Swapping residues in a minibinder for a dioxygenase beta subunit

The target is aromatic-ring-hydroxylating dioxygenase subunit beta, from Pseudomonadota.

Target sequence: MERIEAFLYTEAHLLDTQQLDAWLALFAPDGVYWVPIADTPSRTDSASIIYDDAIAREERVHHYLHLSFPAQTPRSRTLHQVSNIRIAGRDADELLVDSNQVIHEVRGGDVTQVGLGQTNALAAAVQFTLRPAGDDYRIVTKKILLLQRNMALGNLTFML

Starting minibinder sequence: SEEEDNAFHLQKAEENLDDIEAMLDAGDPEDLDDIEFYLRIVQKRLDVLRARGVYRDEVDELQARLEELERRFEEAVAAWEASQ

Predicted structure:
Amino acid sequence: MERIEAFLYTEAHLLDTQQLDAWLALFAPDGVYWVPIADTPSRTDSASIIYDDAIAREERVHHYLHLSFPAQTPRSRTLHQVSNIRIAGRDADELLVDSNQVIHEVRGGDVTQVGLGQTNALAAAVQFTLRPAGDDYRIVTKKILLLQRNMALGNLTFML
Amino acid sequence: SEEEDNAFHLQKAEENLDDIEAMLDAGDPEDLDDIEFYLRIVQKRLDVLRARGVYRDEVDELQARLEELERRFEEAVAAWEASQ
């Protein structure tokens, strides 16, 4: 349990400090980053807001880091609160880990926009499937079930 | 499904090549890092399809297109370096 909690806290820390290459390295080669529209056990049951394999994750990180120039578009700052961590199951050597997360975000942007400097919050049930890798883990699936998944969501301009 | 995944890789490879070509046509040196990145992404997508043995003719065509855009990229980098 302590190592699982430490892994989840490290993952959140890498996102909040924008160490996104290190965050990518937490994924297994066959790992997926998944934000479904519906509460479903399978991608094939419904569409997804995000469903990234390794190539798509790398592309998404590149867009976030390299296409958001400071002089043109300030990047969001985020803070992930991670709670209610529990082992929900085990399949062979893979662990299913549940958590609740609240992701706080402060956007920079056009000074004419309502909400410039506002803190936004997204609540989610975040489920990880973890594969042991030496003394650590690799992410096989990060599934993010947003509380707002059935509502009109703005652009997700940050990594969840 | 693997079939849907294969079709997605093929479609995205072609779209990425279109974007690379547009950036090279625009000639903005600030795009060079993005072009380099997407050249690598296209190669990775084509490598996946080749390893799976699907869309062989299409993969060969896109590989040839990628190689031409790589030559154009090398020329753009050389021109940028010469201007420094």
């Amino acid at each position: 349990m302590e190592r699982i909690e430490a892994f989840l806290y490290t993952e959140a820390h890498l996102l909040d400090t924008q160490q996104l290459d290190a965050w990518l390295a937490l994924f297994a080669p066959d790992g997926v980053y998944w934000v479904p529209i519906a509460d479903t056990p399978s991608r094939t049951d419904s569409a997804s807001i995000i469903y990234d394999d390794a190539i798509a994750r790398e592309e998404r990180v590149h867009h976030y880091l390299h296409l958001s120039f400071p002089a043109q578009t300030p990047r969001s700052r985020t803070l992930h609160q991670v709670s209610n961590i529990r082992i929900a199951g085990r399949d062979a050597d893979e662990l299913l880990v549940d958590s609740n997360q609240v992701i706080h975000e402060v956007r920079g942007g056009d000074v004419t926009q309502v909400g410039l400097g506002q803190t936004n919050a997204l609540a989610a049930a975040v489920q990880f499937t973890l594969r042991p890798a030496g003394d650590d883990y690799r992410i096989v699936t990060k599934k993010i079930l947003l509380l707002q998944r059935n509502m009109a969501l703005g652009n997700l301009t940050f990594m969840l | 499904s693997e079939e849907e995944d294969n079709a997605f890789h093929l479609q995205k490879a072609e779209e990425n090549l279109d974007d690379i070509e547009a950036m090279l046509d625009a000639g903005d040196p600030e795009d060079l890092d993005d072009i380099e990145f997407y050249l690598r992404i296209v190669q990775k997508r084509l490598d996946v399809l080749r390893a799976r043995g699907v869309y062989r003719d299409e993969v060969d065509e896109l590989q040839a297109r990628l190689e031409e855009l790589e030559r154009r990229f090398e020329e753009a980098v050389a021109a940028w370096e010469a201007s420094q």

Every structure and binding outcome described here comes from computational prediction, not from measurement.

What happens when the starting design, our first template, takes the swaps F37H+K44P in helix 2?

Prediction: The variant underperforms badly in silico. In the template, binder F37 lies against target E58, E59 and H62, while binder K44 rests on target I55 and forms a salt bridge with E58. The variant has no reliable placement on the target. Histidine is smaller and more polar than phenylalanine, and proline removes a charge and tends to break helices, so either swap could be responsible.

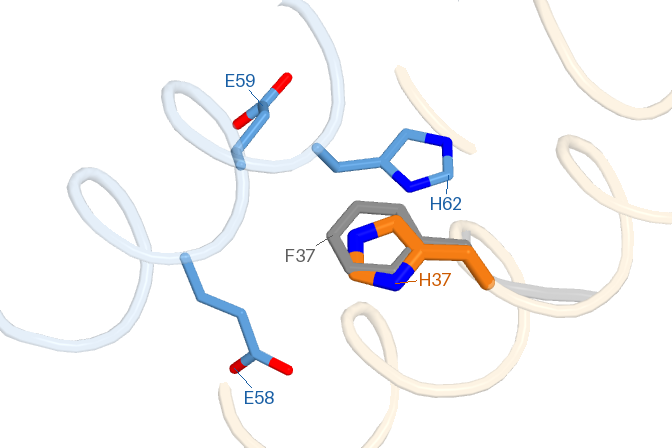
F37H overlaid on the earlier design's pose, with the old side chain gray, the new one orange, and target E58, E59 and H62 blue. Throughout, dashed lines are the polar contacts of just the one model drawn; the text goes by what most predictions agree on, which may be fewer bonds.

What does N16H do in helix 1?

Prediction: The modelled interaction gets stronger. Binder N16 only grazes target E59, whereas H16 hydrogen-bonds to it, perhaps because the ring carries a donor closer to the carboxylate. Helix 2 adjusts too: binder Y38 trades its packing against target E59 for H62, and binder I41 gains contact with target E59. N16H joins the template.

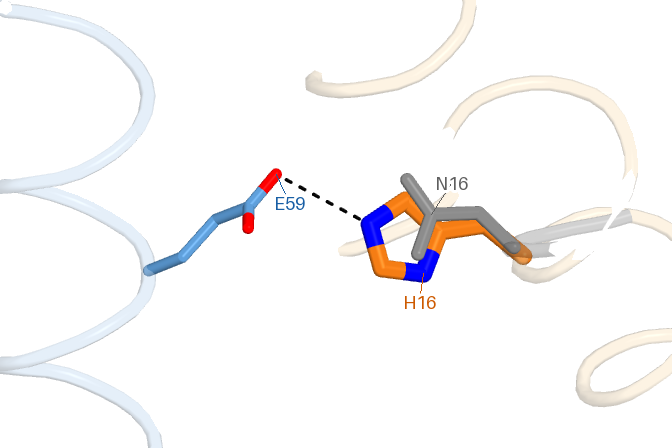
N16H beside target E59.

How about E4M, near the start of the same helix?

Prediction: The variant performs about like the template in silico. Neither glutamate nor methionine keeps a contact with the target here, which probably explains why losing the charge matters so little. The template keeps E4.

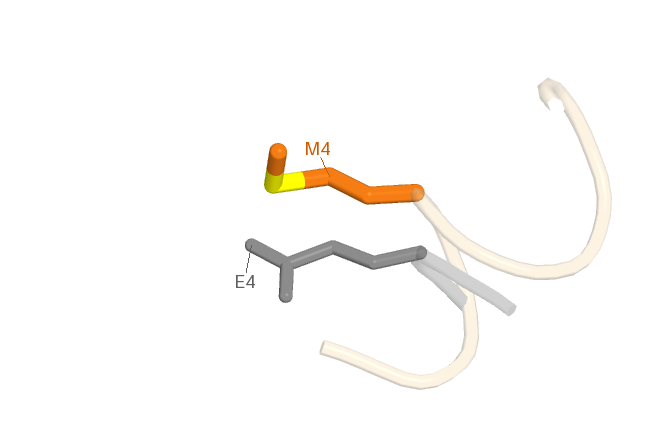
E4M, with no target residue near enough to show.

Suppose this round combines K12N+K44H, in helices 1 and 2. What follows?

Prediction: The pair is predicted to weaken binding sharply. Binder K12 only brushes target E59, but binder K44 lies on target I55 and pairs with E58. With both replaced, the complex cannot be modelled with confidence. Removing positive charges opposite an acidic surface is a plausible cause, though the round does not separate the swaps. Neither is kept.

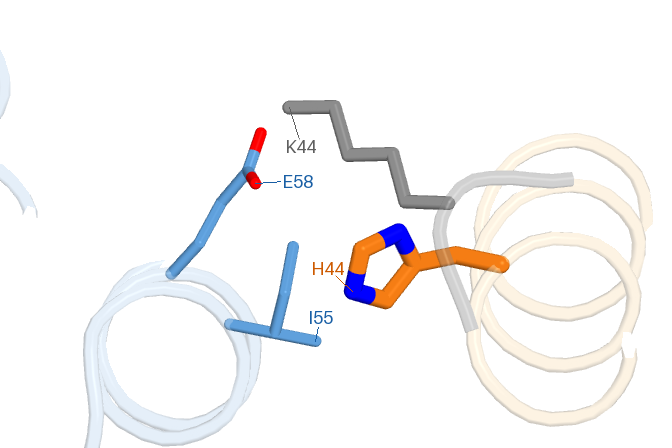
K44H with target I55 and E58.

And what should we expect from H9K+K44R?

Prediction: This variant outperforms the template in silico. Binder H9 makes only glancing contact with target D53 and I55, while K9 forms a salt bridge with that aspartate. Binder R44 preserves the lysine's packing against target I55 and its salt bridge with E58. The new charge pair is a tempting explanation, but neither swap is tested alone. Both enter the template.

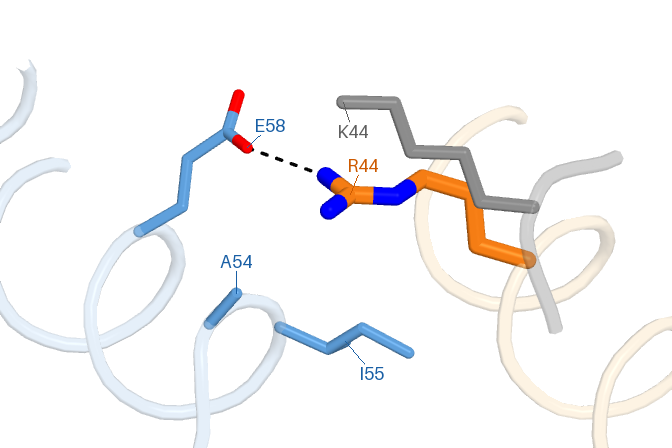
K44R with target A54, I55 and E58.

Where does Y38L+L69Y, in helices 2 and 3, leave us?

Prediction: The modelled interaction is essentially unchanged. Binder Y38 leans on target E59 and H62, and L38 has no lasting contact. Binder position 69 engages the target with neither residue. The tyrosine's packing may be dispensable, although the two swaps could offset each other. The template stays as it is.

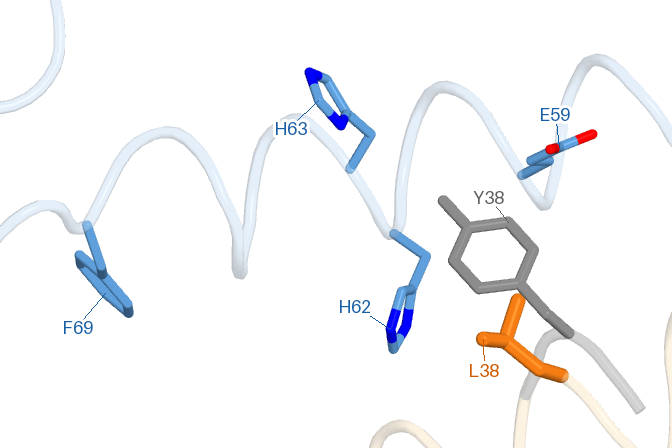
Y38L with target E59, H62, H63 and F69.

What is the effect of F37L, one hydrophobic residue for another?

Prediction: The swap is computed to be highly unfavorable. The binder's phenyl ring spans target E58, E59 and H62, and with leucine no dependable bound arrangement emerges. Hydrophobicity alone seems insufficient: a broad, flat ring probably covers the histidine and the glutamates' carbon chains as a shorter, branched group cannot. F37 stays.

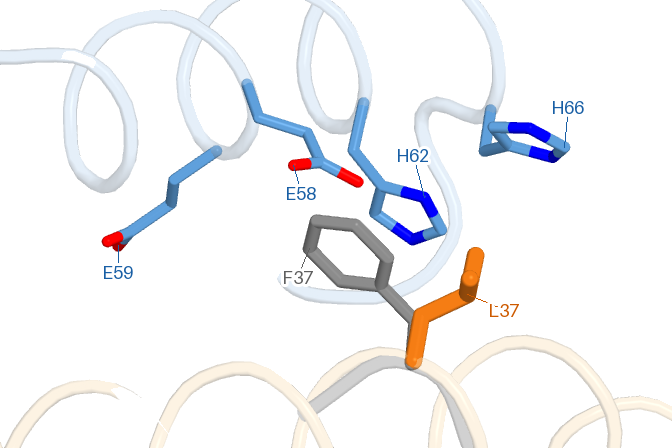
F37L superimposed on the earlier design's pose, with target E58, E59, H62 and H66.

One helical turn away, how does D34H fare?

Prediction: It is computed to be roughly neutral. Binder H34 hydrogen-bonds to target H62, as D34 does, and adds packing against target H66 and L67. The contacts do not explain why that addition brings no gain. The swap is left out.

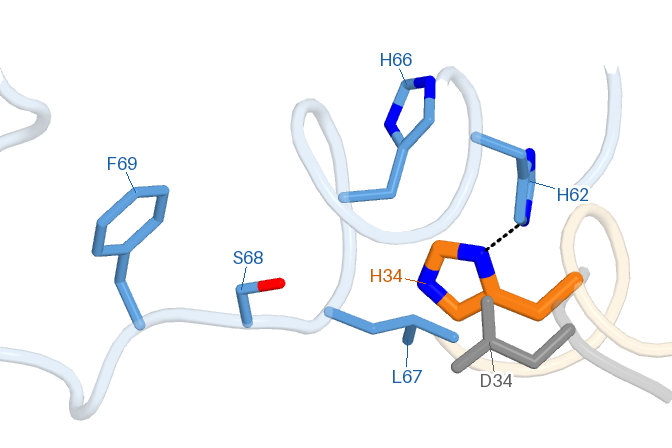
D34H among target H62, H66, L67, S68 and F69.

Back in helix 1, what comes of M23V?

Prediction: Computed binding holds about level. Neither methionine nor the smaller valine touches the target consistently, so there appears to be little at stake for the interface. The template retains M23.

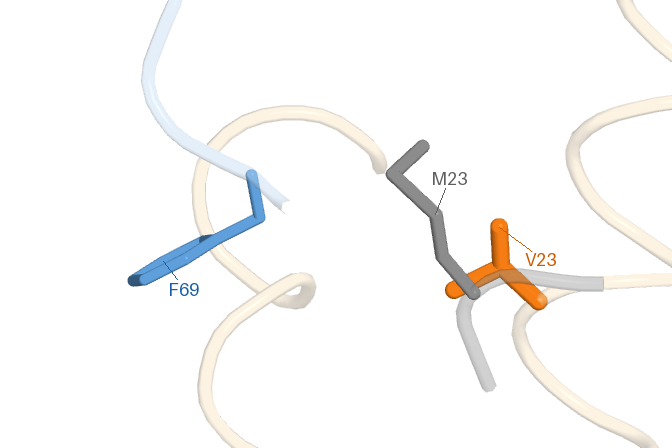
M23V with target F69.

D5E lengthens an acidic side chain by one carbon. How does the design respond?

Prediction: The modelled interaction gets weaker. Binder D5 sits near the like charge of target D53, whereas E5 instead lightly touches target R43 and Y51. Leaving a repulsive neighbor might be expected to help, so these contacts do not account for the result. D5 remains.

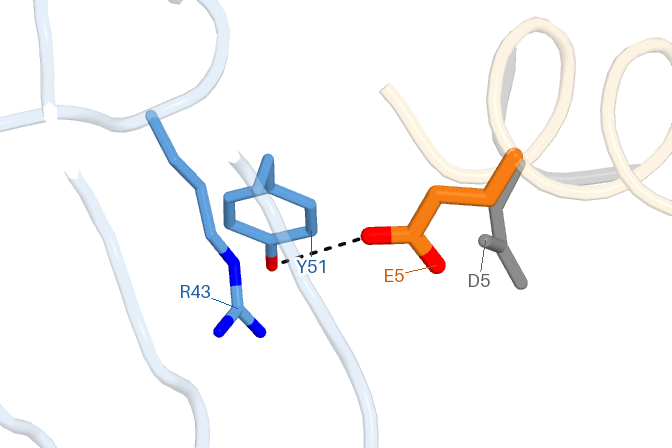
D5E with target R43 and Y51.

What if the swap is F37W, bringing in a larger aromatic group?

Prediction: The variant underperforms in silico. Binder W37 lies against target E58, E59 and H62, just as phenylalanine does. The loss is smaller than with leucine, suggesting that an aromatic face helps but the bulkier indole fits less well. Tryptophan is not adopted.

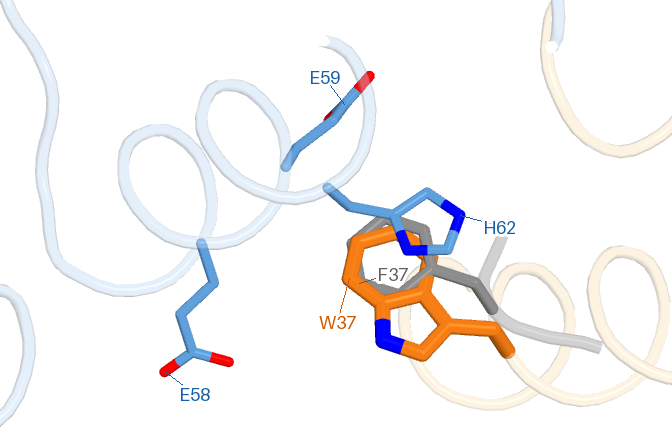
F37W against target E58, E59 and H62.

And F37Y, which adds a hydroxyl to the ring?

Prediction: It is predicted to weaken binding greatly. Binder Y37 still rests on target H62, but hydrogen bonds to the backbone of target E58 and E59 replace the packing against those residues. Binder D34 gains a hydrogen bond to target H66, while binder Y38 loses its packing against target H62. The new polar contacts apparently cannot repay the lost packing, and the template keeps phenylalanine.

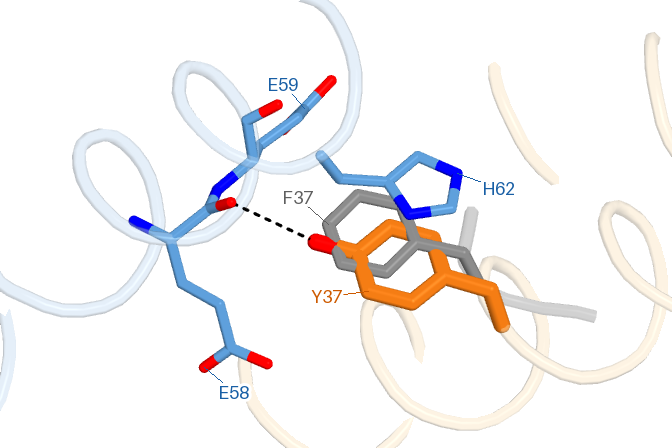
F37Y with target E58, E59 and H62.

How does a round with D34E turn out?

Prediction: The modelled interaction is about as strong as before. Binder E34 keeps the aspartate's hydrogen bond to target H62 and also packs against it. Aspartate, histidine and glutamate all make this bond, which may be why they perform alike. D34 stays in the template.

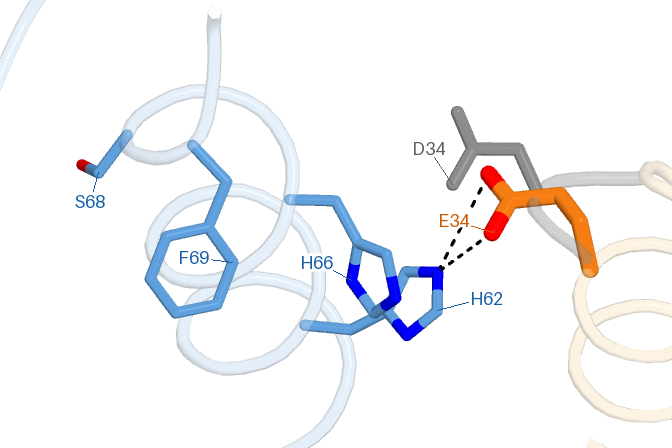
D34E with target H62, H66, S68 and F69.

In the middle of helix 2, what does I41M bring?

Prediction: The swap is predicted to strengthen binding. In the current template, binder I41 packs only against target I55, while M41 reaches target I55, E58 and E59. Its longer, flexible chain presumably settles along the target helix more readily than branched isoleucine. I41M is carried forward.

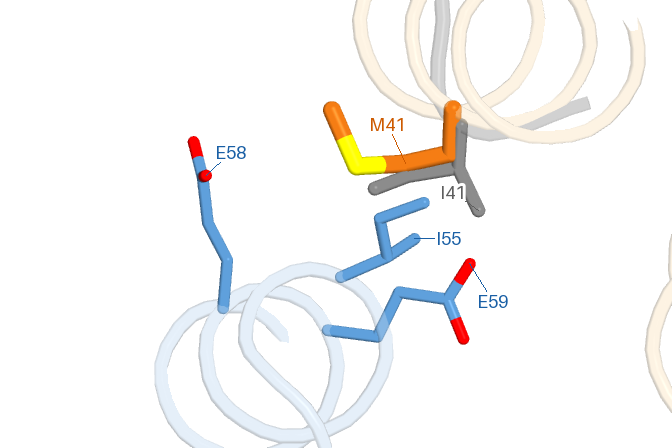
I41M with target I55, E58 and E59.

What do we get from F37Y+M41Y, tyrosines on neighboring turns?

Prediction: The modelled interaction gets much weaker. Binder F37 and M41 together cover target I55, E58, E59 and H62, but the variant finds no trustworthy docked position. F37Y was already very costly alone, so this round says little about M41Y itself. Both swaps are dropped.

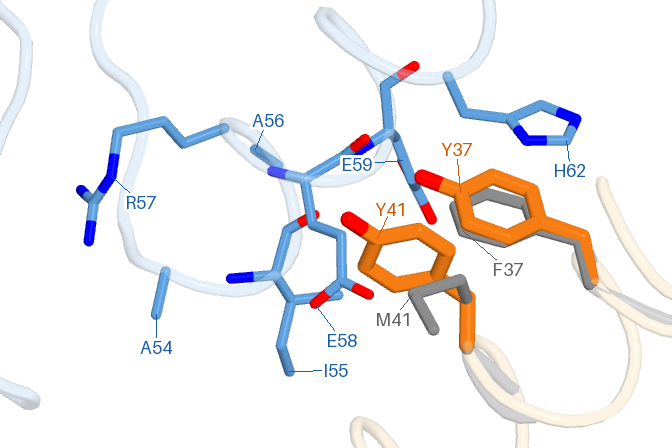
F37Y+M41Y overlaid on the earlier design's pose, with target residues including I55, E58, E59 and H62.

The best design overall carries H9K+N16H+I41M+K44R, and it outperforms the starting design in silico by a wide margin, with a confidently predicted interface.

Final sequence: SEEEDNAFKLQKAEEHLDDIEAMLDAGDPEDLDDIEFYLRMVQRRLDVLRARGVYRDEVDELQARLEELERRFEEAVAAWEASQ

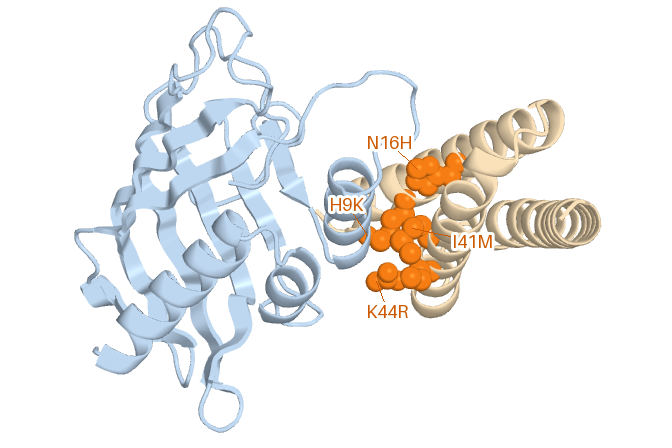
The whole final complex, with the target pale blue, the binder pale orange, and the side chains that differ from the start as orange spheres.

So what does this target want from a binder? The predictions favor nonpolar packing along the target helix bearing I55, E58, E59 and H62. Phenylalanine is the clear preference at binder position 37, and methionine does better than isoleucine at binder position 41.

Around that core, they favor positive charges and hydrogen-bond donors facing the target's acids. In the final model, binder K9 pairs with target D53, binder R40 and R44 with target E58, and binder R45 with target E59, which also hydrogen-bonds to binder H16. The support for K9 and R44 is joint, and R40 and R45 are never varied. Binder position 34 accepts any of the tested hydrogen-bond partners for target H62, while the swaps at binder positions 4, 23, 38 and 69 change little.

The predictions argue against leucine, tryptophan or tyrosine at binder position 37, and against glutamate at position 5. Histidine at 37, proline or histidine at 44, and asparagine at 12 are also suspect, though they appear only in paired swaps. Extra contacts alone do not ensure stronger predicted binding: the shape and chemistry of each side chain have to suit the surface it meets.